Mutating an antibody Fv against ribosomal protein bL21

The target was large ribosomal subunit protein bL21 from Pseudomonadota: MYAVFVTGGKQYRASPGDQLQVEKLPAAEGDSVEFTDVLMIGEGRNLKVGKPKVAGGKVKAKVLAQGRTDKVSVIKFKRRTTYKRMGTHRQSFTLVEITGITGGPKQGDGAAAE

The starting Fv, numbered sequentially along each chain, was: VH: QVQLQHSGGGLEQPGGSLRISCAASGFTLRQGYVSWVRQAPGKGLQWVSTIDMKSGEIHYADSVRGRFTVSRDTSKNMVYLQMNSLRVEDTALYYCVKQIFNFFFWGQGTLVTVSS VL: DIQMTQSPATLSVSPGETVTLSCRASQSVDGDLAWYRHKAGQAPMILVSGANILRSGAPARFSGSGYGTEFTLTITSLQSEDFAVYYCLQYDTLPLTFGQGTKVEVK

Co-folded model of the target and the binder:
């Protein structure tokens, strides 16, 4: 089973057990978090597509670490066309592991399971 | 609650073999890198080997190439170091180190002693 | 191989002082630098990764800085458990290489 979800304005595709570096979350290491902005959930050949979100769709994750990285400065090259780009800025990220996905495709009569 | 747990280690004679292992709890070992790093008595840290957990590509330090073998069992969430043709200079505290992106997780280490 | 050089080799200080440790790489390692504290008889404690990412288990008095070849670890208000050996590690390029360590000892 996999889901496509949005957090921090960016889209991710993940299955349980996947480790992702997502946009910073206001959570502590060890916390459980849920992503509810789910665009689709797939399992085997079954697909549930949101309009625009999958109703009841949730991606559960565990926060493994918090941190940030610097971007690499672009260094000028010796080429036929020379350009410069200068600057370093920091980005904050959260390392998560996907622990579960809910609200995916169902096979049976789903009235009691919804 | 994220932990790397070592097992194995102990005393062996030169020319002997040992297998040490590293088990992850609280997270999976199916992407990123796992390295073995050792510290001999009174010495600094020394890199031993690295496995890319996704591709399975393995790199070894020159001092252990041909004698040590890294393997993995992702279904058991484990990485192994098989140490053959042991030498006295392999005596060290061995750590497994998980790297994913810029994040690191260290085990507590396991002691391997090689003496006659 | 990328050589990692730490300075000073030994630092004698009193509790409560602020100290700065240095690590220099022989070539750029971008931000792929970690700091850890190692006390005899204990597992190494990771303090900083990515040059400036403080781990949640590391005390807030630790901070890392740097990019490329020059890196620092700052310890504000040094505590008794901070008297230990500190190592930097580059992980940009295999082989992984470690600095020789800076020993922080009580004056």
């Amino acid at each position: 089973m996999y889901a496509v979800f949005v957090t921090g304005g960016k889209q991710y595709r993940a299955s349980p057990g996947d480790q992702l570096q997502v946009e910073k979350l206001p959570a502590a290491e060890g916390d459980s978090v849920e992503f509810t902005d789910v665009l689709m959930i797939g399992e085997g050949r079954n697909l549930k597509v949101g309009k625009p979100k999958v109703a009841g769709g949730k991606v559960k994750a565990k926060v493994l670490a918090q941190g940030r990285t610097d971007k690499v400065s672009v260094i000028k090259f010796k080429r036929r066309t020379t350009y410069k780009r200068m600057g370093t800025h920091r980005q904050s990220f959260t390392l998560v592991e996907i622990t579960g996905i809910t609200g995916g495709p169902k096979q049976g009569d789903g009235a009691a399971a919804e | 609650q994220v932990q790397l747990q070592h097992s194995g280690g102990g005393l062996e004679q030169p020319g002997g073999s040992l297998r040490i292992s590293c088990a992850a709890s609280g997270f999976t070992l199916r992407q990123g890198y796992v390295s073995w790093v050792r510290q001999a008595p009174g010495k600094g840290l020394q890199w031993v080997s690295t496995i890319d957990m996704k591709s399975g590509e393995i790199h070894y330090a020159d001092s252990v190439r041909g004698r040590f073998t890294v393997s993995r069992d992702t279904s058991k969430n484990m990485v192994y170091l098989q140490m053959n043709s042991l030498r006295v200079e392999d005596t060290a505290l061995y750590y497994c180190v998980k790297q994913i992106f810029n994040f690191f997780f260290w085990g507590q280490g396991t002691l391997v002693t090689v003496s006659s | 191989d990328i050589q990692m050089t730490q300075s000073p080799a030994t630092l004698s200080v009193s509790p409560g002082e602020t100290v700065t440790l240095s690590c220099r790489a022989s070539q750029s390692v971008d931000g792929d630098l970690a700091w850890y504290r190692h006390k005899a008889g204990q597992a190494p404690m990771i303090l900083v990764s990515g040059a400036n990412i403080l781990r949640s288990g590391a005390p807030a008095r630790f901070s890392g800085s740097g990019y490329g070849t020059e890196f620092t670890l700052t310890i504000t208000s040094l505590q008794s458990e901070d008297f230990a050996v500190y190592y930097c590690l580059q992980y940009d390029t295999l082989p992984l290489t470690f600095g020789q360590g800076t020993k922080v000892e009580v004056k």

All structures and outcomes described here were predicted by a model, and none was verified by experiment.

1. The first variant changed light-chain leucine 54 to tryptophan in CDR-L2, where the leucine only grazed target Gln66. The mutation was expected to enhance affinity and became the baseline. Trp54 packed against target Arg68 and formed a backbone hydrogen bond with it, while light-chain Ser56 gained bonds to target Gln66. Light-chain Ile53 left target Gly67 and Arg68, but the broad indole and closer strand pairing probably more than compensated.

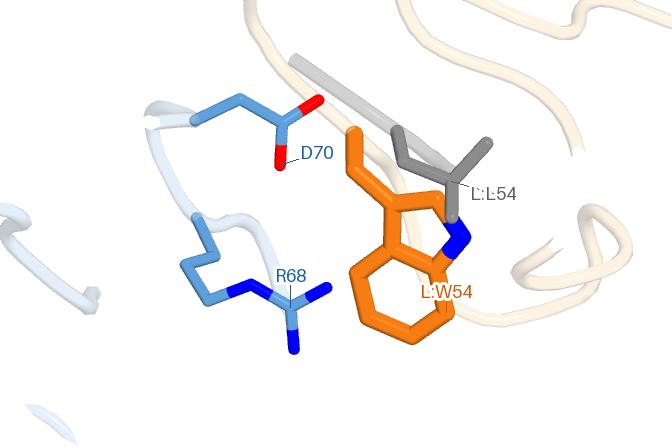
Light-chain leucine 54 to tryptophan near target Arg68 and Asp70, with the old binder laid onto the new pose (old side chain gray, new orange, target residues blue). Throughout, dashed lines are the polar contacts of just the one model drawn; the text counts only contacts that most of the models share.

2. Heavy-chain threonine 28 was mutated to aspartate in CDR-H1. The threonine hydrogen-bonded to target Gly17, Gln19 and Glu97 and packed against Glu97. This variant was predicted to be a weaker binder. Only the backbone bonds to Gln19 and Glu97 survived, probably because a carboxylate cannot donate hydrogen bonds as the hydroxyl did and would repel Glu97.

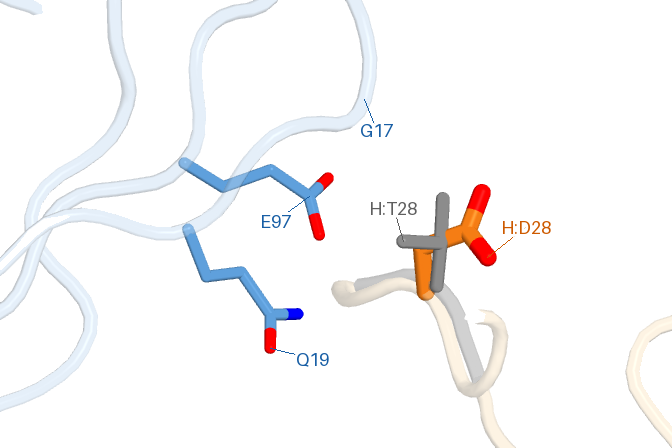
Heavy-chain threonine 28 to aspartate, with target Gly17, Gln19 and Glu97.

3. This variant combined heavy-chain lysine 98 to threonine and phenylalanine 101 to glutamine, both in CDR-H3, with light-chain arginine 55 to glutamine and serine 56 to histidine. On the target, Lys98 had bonded to Gln19, Phe101 had covered Leu20, Gln21 and Leu95, Arg55 had touched Ala65, and Ser56 had bonded to Glu29 and Gln66. The combination came out behind in the prediction. Thr98 made no steady contact, Gln101 traded packing for a bond to the target Gln19 backbone, Gln55 made only glancing contact, and His56 lost target Glu29. The lost aromatic packing was one plausible cause among several.

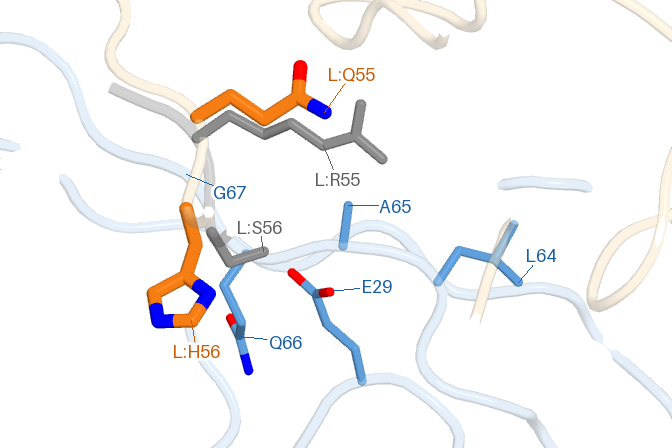
Light-chain serine 56 to histidine and arginine 55 to glutamine, with target Glu29 and Leu64 through Gly67.

4. Heavy-chain phenylalanine 27 to asparagine was paired with threonine 28 to serine. Phe27 had rested on target Leu64, next to the bonds Thr28 made with target Gly17, Gln19 and Glu97. The pair was predicted to be deleterious. Asn27 still reached Leu64, but Ser28 kept only its backbone bonds. Threonine's methyl group may have held its hydroxyl in place, although a polar residue against leucine could also have contributed.

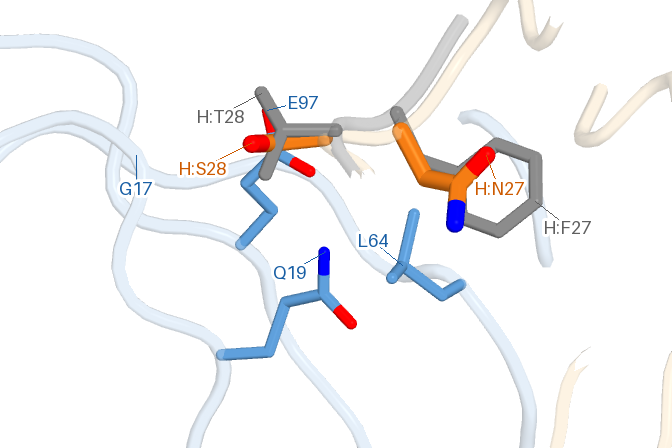
Heavy-chain threonine 28 to serine and phenylalanine 27 to asparagine, with target Gly17, Gln19, Leu64 and Glu97.

5. Heavy-chain phenylalanine 27 to methionine and threonine 28 to methionine accompanied light-chain arginine 55 to lysine and serine 56 to asparagine. The old residues' partners included target Leu64, Glu97, Ala65 and Glu29, respectively. The set was expected to reduce affinity. The methionines preserved packing, but the side-chain bonds at positions 28 and 56 vanished, and Lys55 left Ala65. Removing both hydroxyls may have mattered, though neither was isolated here.

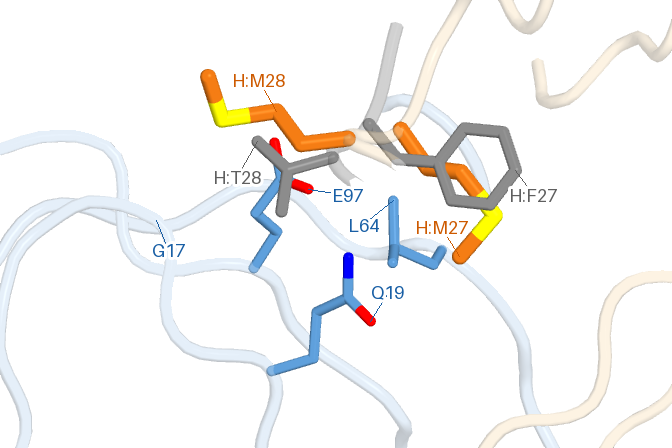
Heavy-chain threonine 28 and phenylalanine 27 to methionine, with target Gly17, Gln19, Leu64 and Glu97.

6. Light-chain tryptophan 54, which lay against target Arg68, was mutated to aspartate. By the model, this variant was less likely to bind. The backbone bond remained, but the packing disappeared and the pose shifted, with light-chain Ile53 returning to target Gly67 and Arg68. No salt bridge formed, suggesting that this site valued a broad surface above an opposite charge.

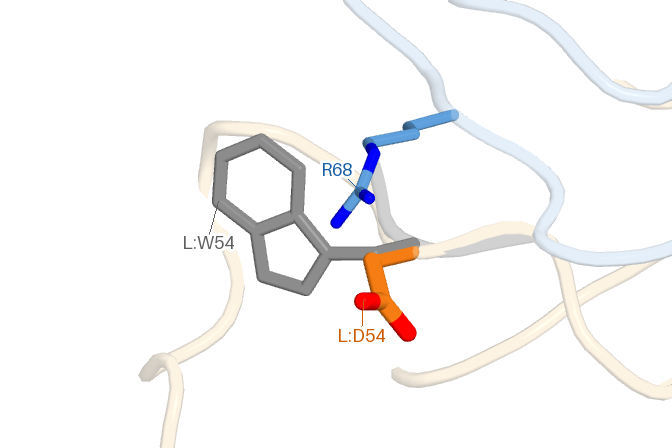
Light-chain tryptophan 54 to aspartate beside target Arg68, with the old binder laid onto the new pose.

7. Light-chain asparagine 52 to aspartate altered a CDR-L2 residue whose backbone bonded to that of target Asp70. The variant came out ahead in the prediction and became the baseline. Asp52 instead hydrogen-bonded to target Thr69 and packed against target Lys71. A charged acceptor probably suited the threonine, and the nearby lysine may have helped.

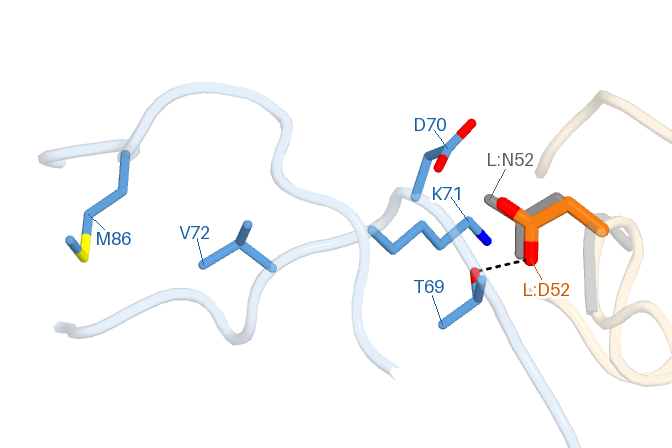
Light-chain asparagine 52 to aspartate, with target Thr69, Asp70, Lys71, Val72 and Met86.

8. Light-chain isoleucine 53, then touching target Phe93, was mutated to phenylalanine. The change was predicted to be neutral and was not kept. The ring additionally reached target Gly67 and Arg68, but heavy-chain Phe103 lost Phe93, so gain and loss may have cancelled.

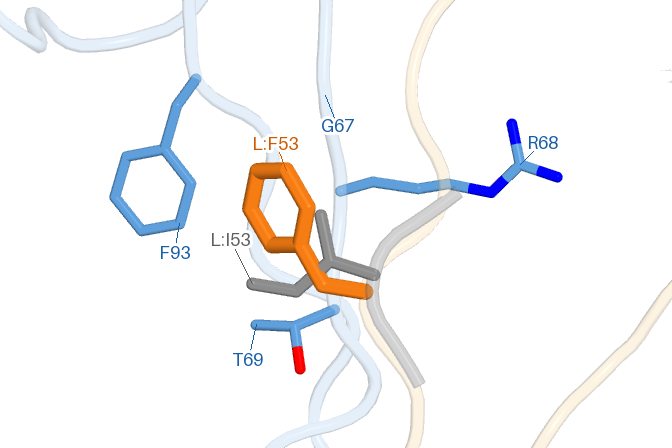
Light-chain isoleucine 53 to phenylalanine, with target Gly67, Arg68, Thr69 and Phe93.

9. Heavy-chain isoleucine 100 to proline was combined with phenylalanine 103 to glutamate. Ile100 had packed on target Gln19 and Leu95, and Phe103 on target Ala65 through Gly67, Phe93 and Leu95. The variant was far less likely to bind, by the model, which found no reliable placement for it. Proline could have distorted CDR-H3, and glutamate would have put a charge on a largely nonpolar patch.

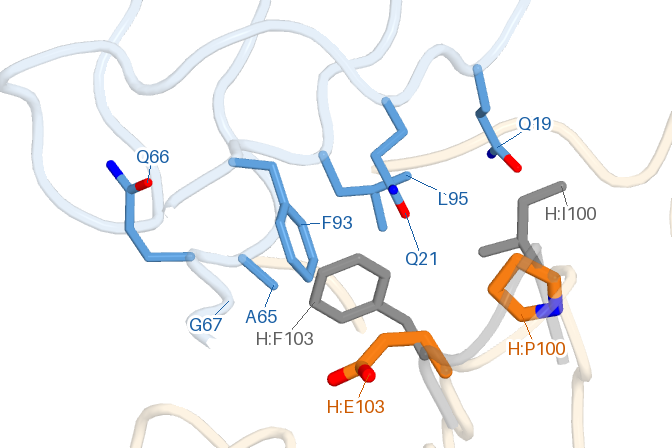
Heavy-chain phenylalanine 103 to glutamate and isoleucine 100 to proline, laid onto the earlier pose near target Gln19, Phe93 and Leu95.

10. Heavy-chain isoleucine 100 to leucine, phenylalanine 101 to isoleucine and phenylalanine 105 to valine joined light-chain serine 56 to threonine. The original heavy-chain residues all converged on target Leu95, while Ser56 bonded to target Glu29 and Gln66. A much weaker binder was expected. Its pose was too uncertain to assign contacts, but the result suggested that hydrophobicity without the right size and shape was insufficient.

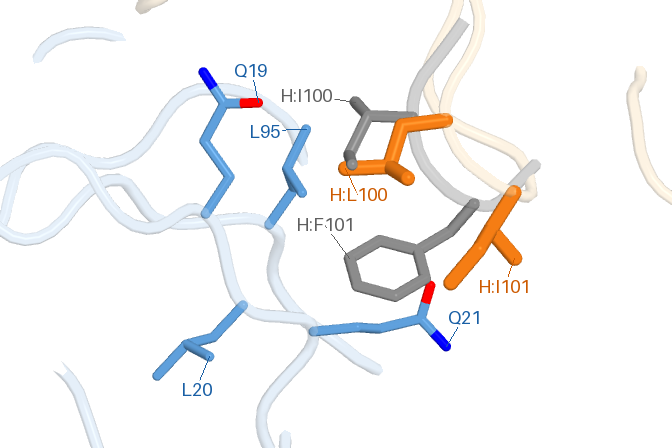
Heavy-chain phenylalanine 101 to isoleucine and isoleucine 100 to leucine, laid onto the earlier pose near target Gln19, Leu20, Gln21 and Leu95.

11. Heavy-chain phenylalanine 103 to leucine came with light-chain arginine 55 to leucine. Both old residues touched target Ala65, and Phe103 extended over target Gln66, Gly67, Phe93 and Leu95. Together the mutations were predicted to be strongly deleterious. Leu103 retained only Phe93 and Leu95, Leu55 merely brushed the target, and heavy-chain Lys98 lost its bond to target Gln19. Uncovering the strand around Ala65 probably contributed.

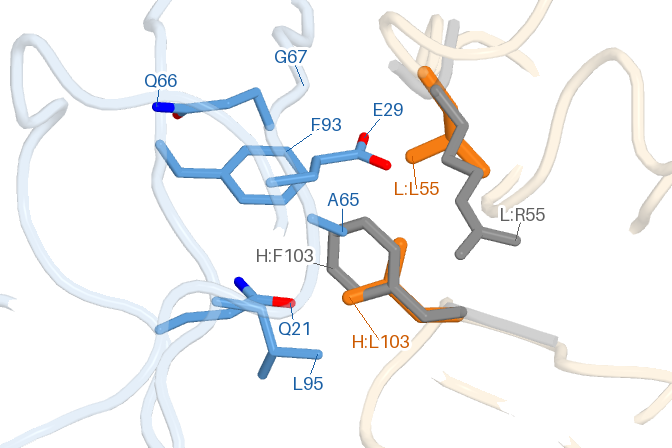
Heavy-chain phenylalanine 103 and light-chain arginine 55 to leucine, with target Ala65 through Gly67, Phe93 and Leu95.

12. Heavy-chain isoleucine 100 to valine was paired with light-chain aspartate 30 to asparagine in CDR-L1. Ile100 had touched target Gln19 and Leu95, whereas Asp30 had no steady partner. The variant was expected to be a stronger binder and became the baseline. Val100 kept only Leu95, Asn30 remained unengaged, and light-chain Asp52 left target Lys71. The contacts did not explain the gain.

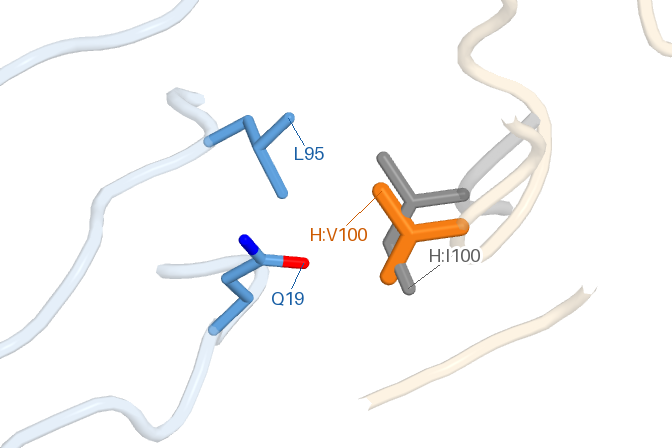
Heavy-chain isoleucine 100 to valine, with target Gln19 and Leu95.

13. Light-chain arginine 55 to glutamine was tried alone, replacing the residue that packed on target Ala65. Predicted affinity was essentially unchanged, and the baseline stood. Gln55 made little contact, while heavy-chain Phe103 and Phe105 gained target Gln21 and Ala65, respectively. This may have offset the bonds lost from heavy-chain Thr28 to target Gly17 and from light-chain Ser56 to target Glu29.

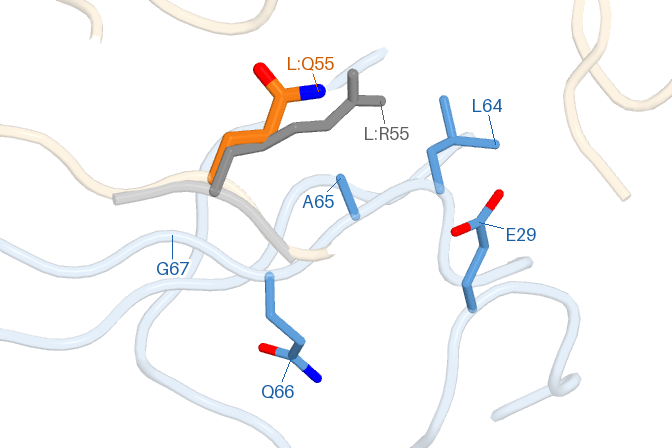
Light-chain arginine 55 to glutamine, with target Glu29 and Leu64 through Gly67.

14. Heavy-chain aspartate 52, a CDR-H2 residue without steady target contact, was mutated to glutamate. The variant came out level in the prediction and was set aside. Glu52 also failed to engage the target, as might be expected of a conservative change outside the interface.

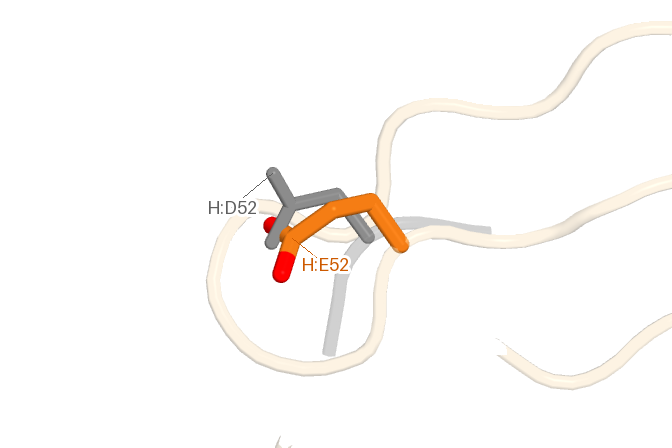
Heavy-chain aspartate 52 to glutamate, with no target residue close enough to draw.

15. Heavy-chain glycine 26 to glutamine in CDR-H1 accompanied light-chain glycine 31 to serine, arginine 55 to glutamine and leucine 94 to tyrosine. The Gly26 backbone had bonded to target Lys62 and Arg55 had touched target Ala65, while the others lacked steady contacts. The combination was predicted to be beneficial and became the baseline. Gln26 added a side-chain bond to Lys62, Gln55 touched only lightly, and Ser31 and Tyr94 stayed unengaged. Heavy-chain Phe103 gained target Gln21. The Lys62 bond was a plausible contributor, but was never tested alone.

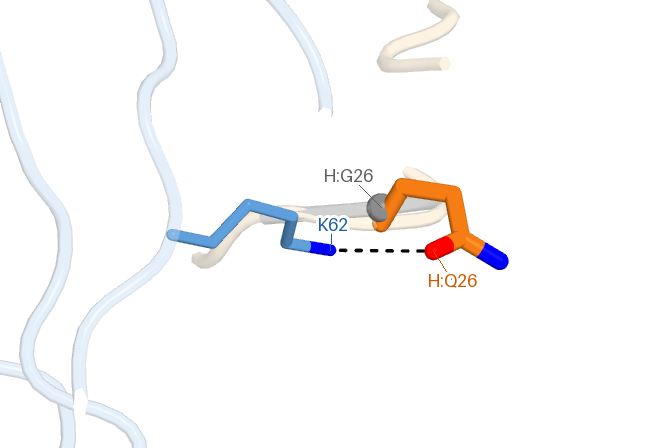
Heavy-chain glycine 26 to glutamine, with target Lys62.

16. Heavy-chain phenylalanine 103 to leucine was tested by itself. The ring had spanned target Gln21, Ala65 through Gly67, Phe93 and Leu95. The mutation was expected to reduce affinity. Leu103 again held only Phe93 and Leu95, and although light-chain Trp54 picked up Gly67, leucine appeared too small to replace the ring.

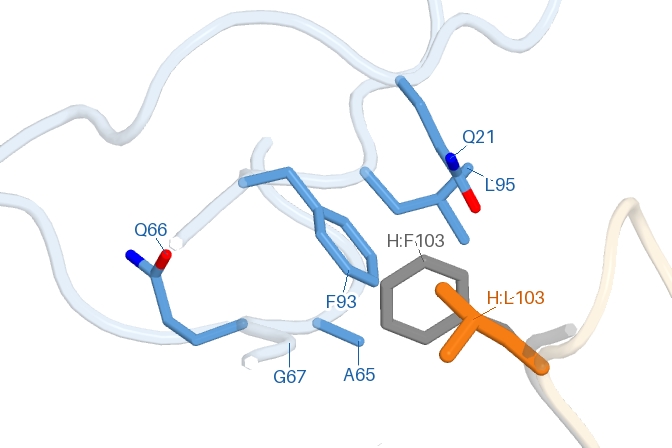
Heavy-chain phenylalanine 103 to leucine, with target Gln21, Ala65 through Gly67, Phe93 and Leu95.

Variant 15 was the best overall, finishing far ahead of the start in the prediction, with a confidently modelled interface. It carried the mutations of variants 1, 7, 12 and 15: VH: QVQLQHSGGGLEQPGGSLRISCAASQFTLRQGYVSWVRQAPGKGLQWVSTIDMKSGEIHYADSVRGRFTVSRDTSKNMVYLQMNSLRVEDTALYYCVKQVFNFFFWGQGTLVTVSS VL: DIQMTQSPATLSVSPGETVTLSCRASQSVNSDLAWYRHKAGQAPMILVSGADIWQSGAPARFSGSGYGTEFTLTITSLQSEDFAVYYCLQYDTYPLTFGQGTKVEVK

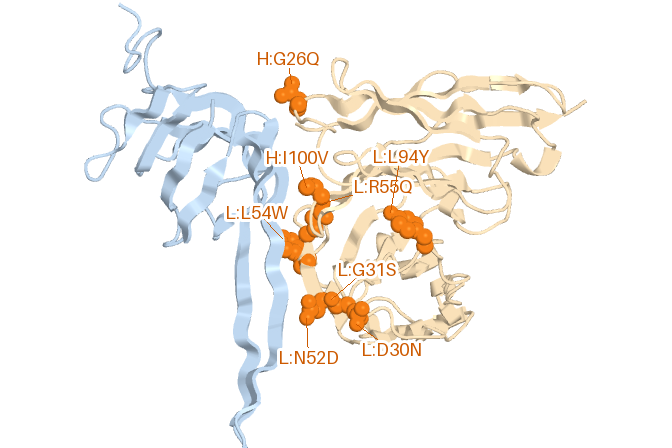
The final complex, with the target pale blue, the binder pale orange and side chains that differ from the start as orange spheres.

The predictions favored an aromatic CDR-H3 centered on target Leu95, with heavy-chain Phe101, Phe103 and Phe105 beside a compact Val100. The evidence was clearest for Phe103, whose ring also covered the strand from target Ala65 to Gly67. Along that strand, they favored light-chain Trp54 against target Arg68, Asp52 bonded to target Thr69, and Ser56 bonded to target Gln66. Light-chain position 53 tolerated phenylalanine, and position 55 tolerated glutamine.

At the polar edge, the model preferred heavy-chain Thr28 between target Gly17 and Glu97. The best design also placed heavy-chain Gln26 at target Lys62 and Phe27 on target Leu64, and retained an untested salt bridge from heavy-chain Arg30 to target Asp18. The predictions argued against aspartate at heavy-chain 28 or light-chain 54, and against exchanging the CDR-H3 rings for smaller, polar or charged side chains.